# Side chains at the interface of a minibinder and SdhE

The target was the FAD assembly factor SdhE from Pseudomonadota.

Target sequence: MTGTTRSSEGLSPRRRRLLFRAWRRGTRELDLITGRFADATIDTLSEDELDAFETLCERADLDLYGWLTGSTPVPPEYDTPLYRRIAAFNHAKDAE

Starting binder sequence: MSREELEERLRYRKQNRKEAREFYKEMGDEEKSRDFERVFKRDLREFLKKYGLSEKVFEEVLQ

All structures here were predicted, and each verdict on binding was computed from their interfaces rather than measured.

## The two helices and their connecting loop

Step 1 made the substitutions E19K and D43I in the starting design, which served as the baseline until a variant outranked it. On binder helix 1, E19 had formed a salt bridge with target R24 and a hydrogen bond to the backbone of target M1. On helix 2, D43 had rested against target A60 and D61, hydrogen-bonding to the D61 backbone despite their shared negative charge. The variant ranked far worse and could not be placed reliably on the target. A lysine facing an arginine may have been repelled, but the two substitutions were not tested separately.

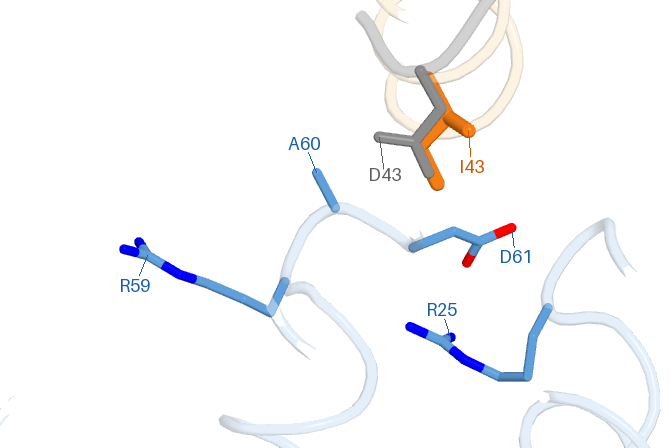
Binder D43I near target R25, A60 and D61, with the old side chain in gray, the new one in orange and target residues in blue. Each close-up shows one of several predicted models, with close polar atoms joined by dashes; only those that persist from model to model count as bonds in the text.

Step 2 introduced R42E on helix 2, where the arginine had touched target A60 and hydrogen-bonded to the backbone of target E58. The ranking hardly moved, and the baseline was kept. The glutamate found no lasting partner, and binder Y24 lost its contact with target R17, suggesting that these interactions contributed little.

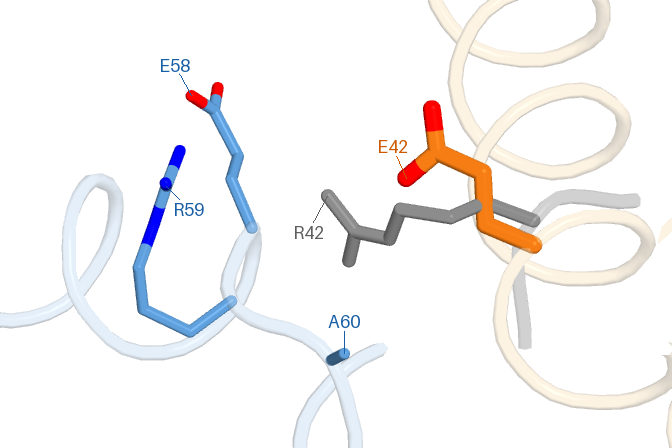
Binder R42E beside target E58, R59 and A60.

In step 3, R13E reversed a charge on helix 1. Binder R13 had lain against target G26 and formed a salt bridge with target D61. This design ranked far worse, with no dependable binding pose. The likely cause was that an attraction to D61 had become a repulsion between two acids.

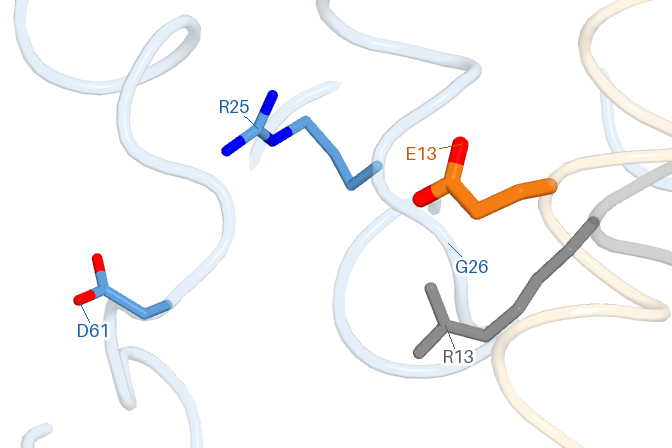
Binder R13E with target R25, G26 and D61.

Step 4 placed D29M in the binder's loop, replacing an aspartate that had formed a salt bridge with target R17. It ranked about level with the baseline and was not adopted. The methionine settled against target P13 and R17, while binder K32 now had its positive charge near R17. New packing may have roughly offset the less favorable electrostatics.

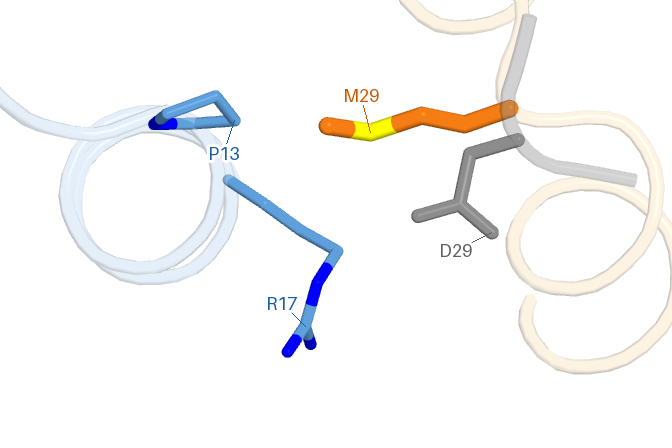
Binder D29M next to target P13 and R17.

Step 5 combined D35R and D43M on helix 2. Both aspartates had sat near target acids, D35 near E58 and D43 near D61, and D43 had also touched target A60 and bonded to the D61 backbone. The pair ranked far worse, and no trustworthy pose emerged. Removing like-charge neighbors was evidently not enough, perhaps because the longer side chains fitted poorly or the hydrogen bond was missed.

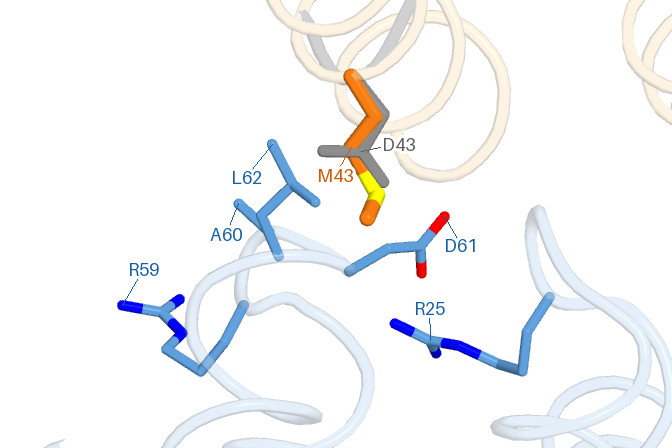
Binder D43M, laid onto the baseline's pose, among target R25, A60, D61 and L62.

## Helix 1 and its neighbors

Step 6 tested M27Y at the end of helix 1, where the methionine had made a nonpolar contact with target P13. The variant ranked worse, and its position on the target was uncertain. A rigid ring may have been harder to accommodate there than a flexible chain.

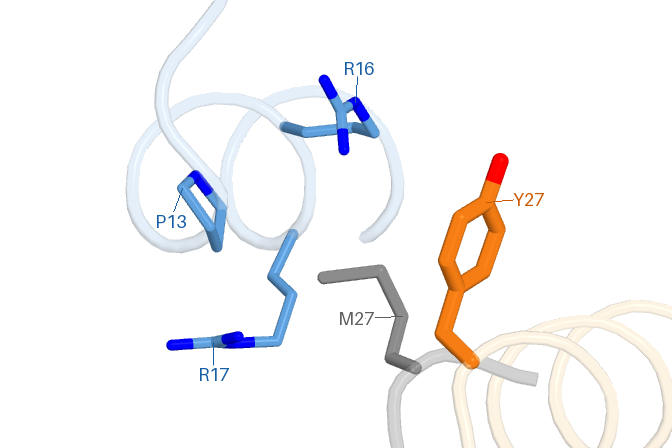
Binder M27Y near target P13, R16 and R17.

Step 7 replaced the same methionine, the partner of target P13, through M27Q. This also ranked worse than the baseline. The glutamine only grazed target R16. Although similar to methionine in length, the neutral amide apparently gave up the nonpolar contact without gaining a useful polar one.

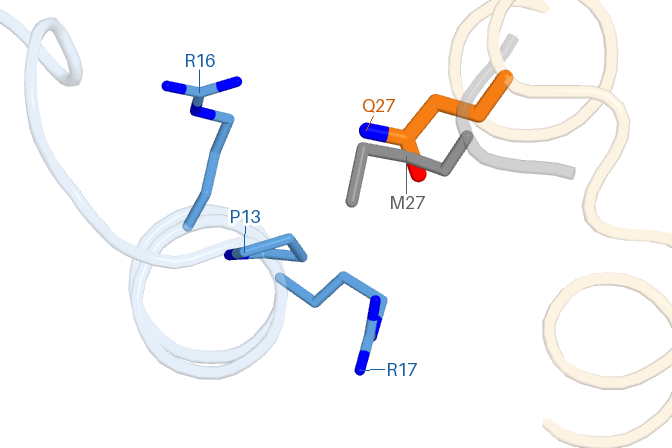
Binder M27Q near target P13, R16 and R17.

Step 8 put two aromatic residues on helix 1 with N16Y and E19W. Binder N16 had leaned on target R24 and hydrogen-bonded to the R25 backbone, while binder E19 had engaged target M1 and R24. The result ranked far worse. No reliable complex was predicted, so added bulk and lost polar bonds both remained possible explanations.

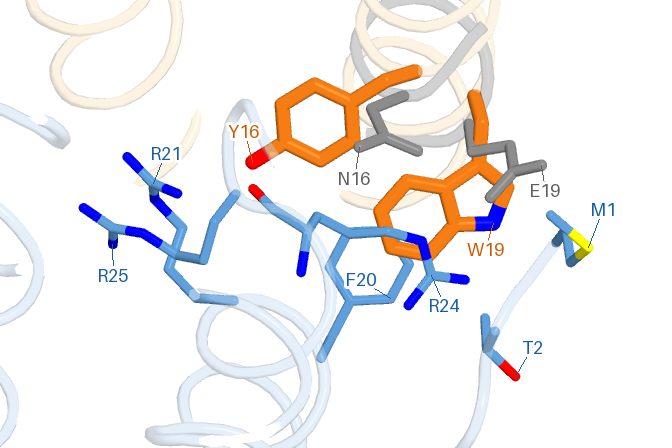
Binder N16Y and E19W, laid onto the baseline's pose, with target M1, F20, R24 and R25.

Step 9 paired F23R with R42D. On helix 1, F23 had nestled against target R16, R17 and F20, and on helix 2, R42 had contacted target E58 and A60. Together they ranked far worse and gave no credible pose. Since an acid at binder position 42 had been tolerated in step 2, suspicion fell mainly on F23R, which put a positive charge where two target arginines lay, though it was not tested alone.

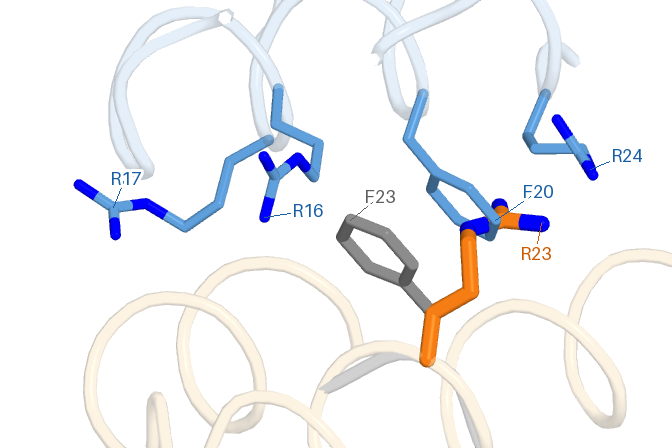
Binder F23R, laid onto the baseline's pose, with target R16, R17, F20 and R24.

In step 10, F36Y added a hydroxyl to the helix 2 ring that had lain against target R21. The ranking was essentially unchanged, so the baseline retained phenylalanine. Tyrosine made the same contact, which suggested that the ring did the work and the hydroxyl added little.

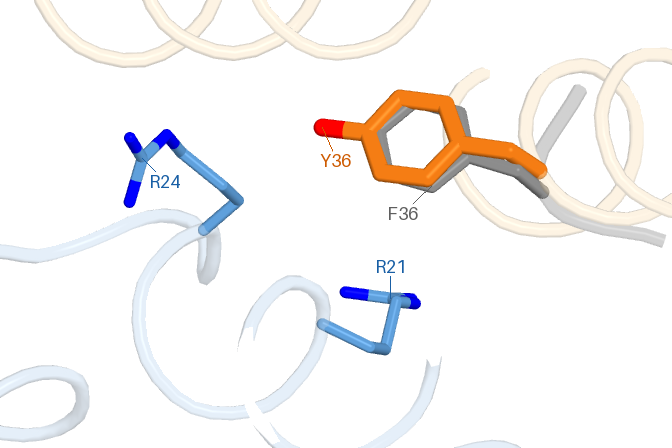
Binder F36Y beside target R21 and R24.

Step 11 exchanged two charged residues for leucine through R9L and D29L. On helix 1, R9 had only brushed target T27 and E29, whereas D29 in the binder's loop had paired with target R17. The design ranked worse and lacked a well-defined pose. The contacts did not readily explain this, since those of R9 were marginal and the D29 salt bridge had been replaceable in step 4.

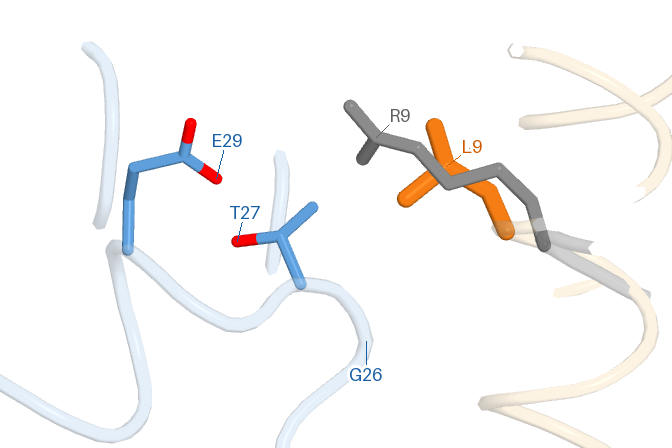
Binder R9L near target G26, T27 and E29.

## The aromatic contacts of helix 1

Step 12 made F23L alone, removing the ring that had rested on target R16, R17 and F20. It ranked far worse, and the binder could not be positioned with confidence. Leucine is also hydrophobic, so the site probably depended on the broad, flat face of phenylalanine, which suits both arginine and aromatic neighbors.

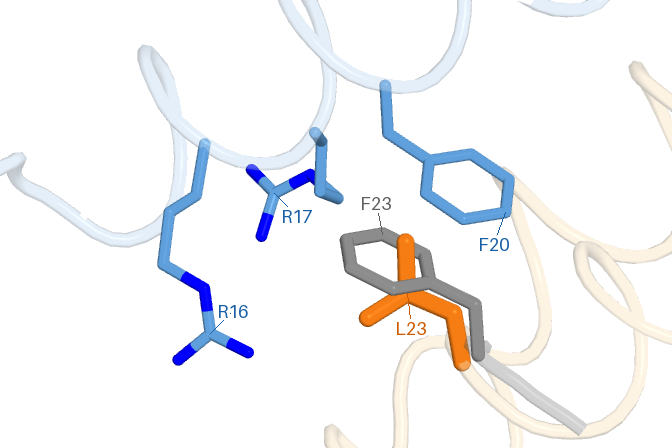
Binder F23L with target R16, R17 and F20.

Step 13 applied F23L to the baseline together with D29E, lengthening the loop acid that had paired with target R17, one of the ring's own partners. This combination ranked worse, though by less than F23L alone. The longer acid may have compensated in part, but there was no reliable pose to show how.

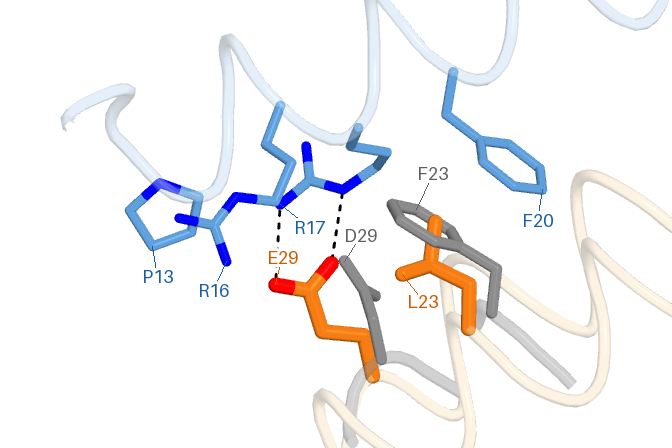
Binder F23L and D29E with target P13, R16, R17 and F20.

Step 14 brought in Y12L and N16W. Binder Y12 had covered target G26 and T27 and hydrogen-bonded to target D31, while binder N16 had contacted target R24 and R25. The variant ranked far worse, leaving its placement unresolved. Leucine could not supply the tyrosine's hydrogen bond, and tryptophan may have crowded the target's loop, so either might have been responsible.

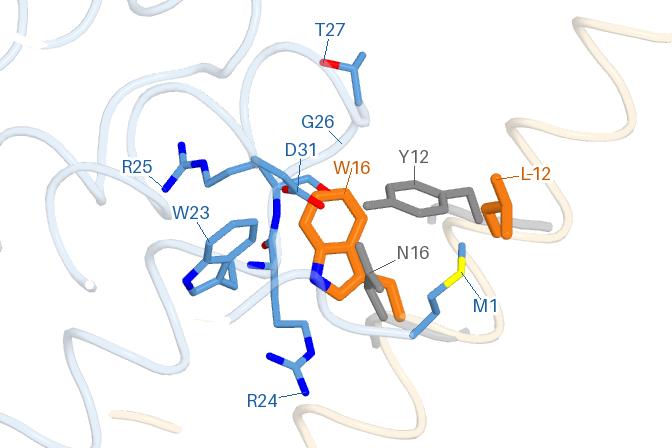
Binder Y12L and N16W, laid onto the baseline's pose, with target R24, R25, G26, T27 and D31.

In step 15, R9Y altered the light contact with target T27 and E29, and F23I replaced the ring facing target R16, R17 and F20. A far worse ranking followed, without a convincing pose. By analogy with F23L, loss of the ring could have been sufficient, although an effect of R9Y was not excluded.

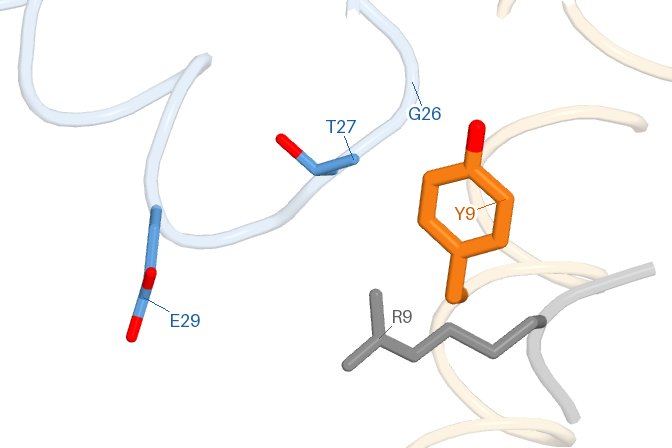
Binder R9Y near target G26, T27 and E29.

Step 16 used F23Y, keeping the ring that had touched target R16, R17 and F20 but adding a hydroxyl. It ranked worse than the baseline, and its pose was uncertain. The penalty was smaller than for leucine alone, consistent with a site that favored a ring but accommodated a polar tip poorly.

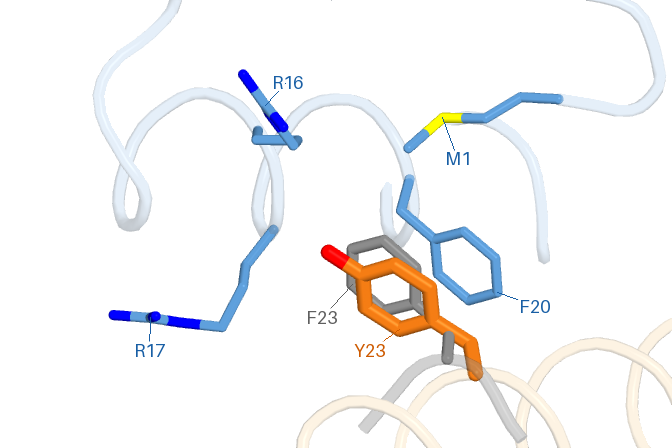
Binder F23Y among target M1, R16, R17 and F20.

## The target-facing sides of both helices

Step 17 combined M27E and D43N. Binder M27 had touched target P13, and binder D43 had lain against target A60 and D61, bonding to the D61 backbone with the two acids close together. The design ranked far better and became the new baseline.

Binder E27 formed salt bridges with target R16 and R17, while binder N43 kept the packing against A60 and D61 and hydrogen-bonded to D61. Elsewhere, binder R13 gained a hydrogen bond to target T27, binder N16 moved its hydrogen bond from the backbone of target R25 to that of G26, and binder Y24 lost contact with target R17.

Glutamate probably offered the arginines a complementary charge that tyrosine and glutamine had lacked. Asparagine plausibly relieved repulsion while staying small and polar, unlike isoleucine or methionine. Neither substitution was tested alone, so the gain belonged to the pair.

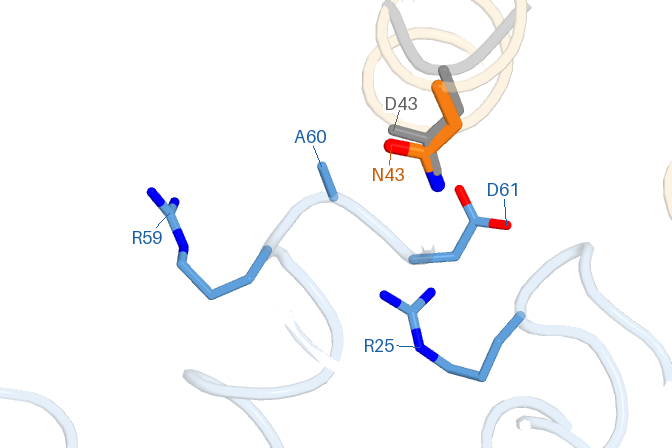
Binder D43N with target R25, R59, A60 and D61.

Step 18 added V39N to this baseline, at a helix 2 position where valine had pressed against target E58. The variant ranked better, and the substitution was carried forward. Binder N39 hydrogen-bonded to E58, suggesting that an amide suited this acid better than a nonpolar group did. Nearby, binder R42 gained contact with target A60 and no longer sat close to the like charge of target R59. Binder N43 left A60 and gained a hydrogen bond to the backbone of target R25, so local rearrangement may also have helped.

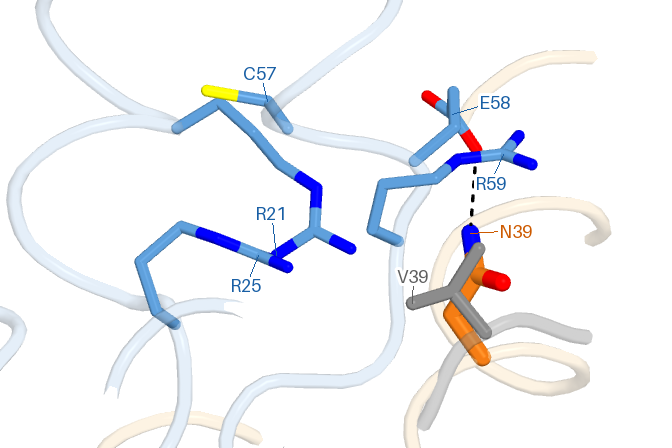
Binder V39N with target R21, R25, E58 and R59.

Step 19 made Y12Q on helix 1. In the updated baseline, the tyrosine had stretched across target G26, T27, R28 and D31 and hydrogen-bonded to D31. This variant ranked far worse, yielded no dependable pose and was set aside. Glutamine can form hydrogen bonds, but it probably lacked the reach and flat packing surface of tyrosine.

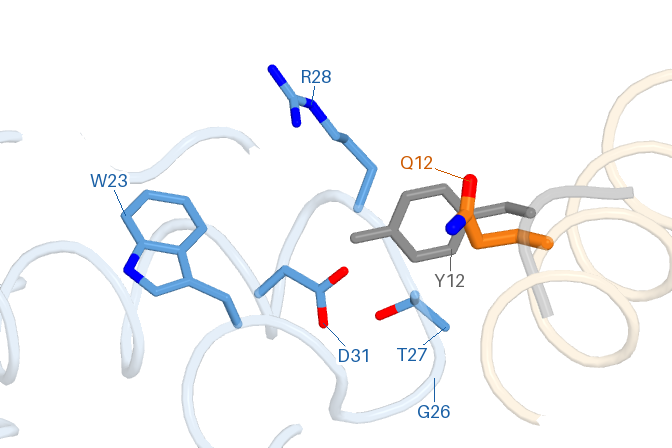
Binder Y12Q with target G26, T27, R28 and D31.

## The interface as a whole

The best design came from step 18. It carried M27E, V39N and D43N, ranked far better than the starting design and had a confidently predicted interface.

Final binder sequence: MSREELEERLRYRKQNRKEAREFYKEEGDEEKSRDFERNFKRNLREFLKKYGLSEKVFEEVLQ

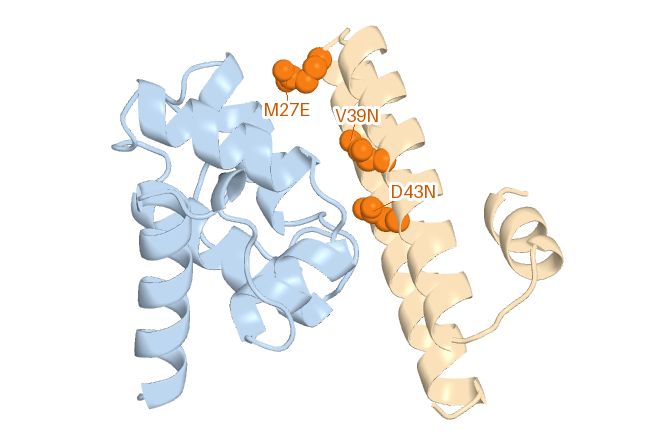
The whole final complex, with the target in pale blue, the binder in pale orange and the side chains changed from the start as orange spheres.

The predictions favored a binder anchored by three residues on helix 1: Y12 lying across the target's loop and reaching D31, a positive R13 opposite target D61, and F23 against target R17 and F20. Single substitutions at each of these ranked worse or far worse. Binder N16 and E19, beside target R24, also appeared worth keeping, although they were changed only in combinations.

Around these anchors, the predictions favored an acid at binder position 27 facing target R16 and R17, together with a small neutral amide at 43 beside target D61. Another amide at 39, bonding to target E58, improved the ranking further. Binder positions 29, 36 and 42 each tolerated a substitution without benefit. The changes to avoid for predicted binding were charge reversal at 13, loss of the ring at 12 or 23, and even an added hydroxyl at 23. On the weaker evidence of paired substitutions, the predictions also disfavored bulky aromatics at 16 and 19, lysine at 19 and hydrophobic side chains at 43.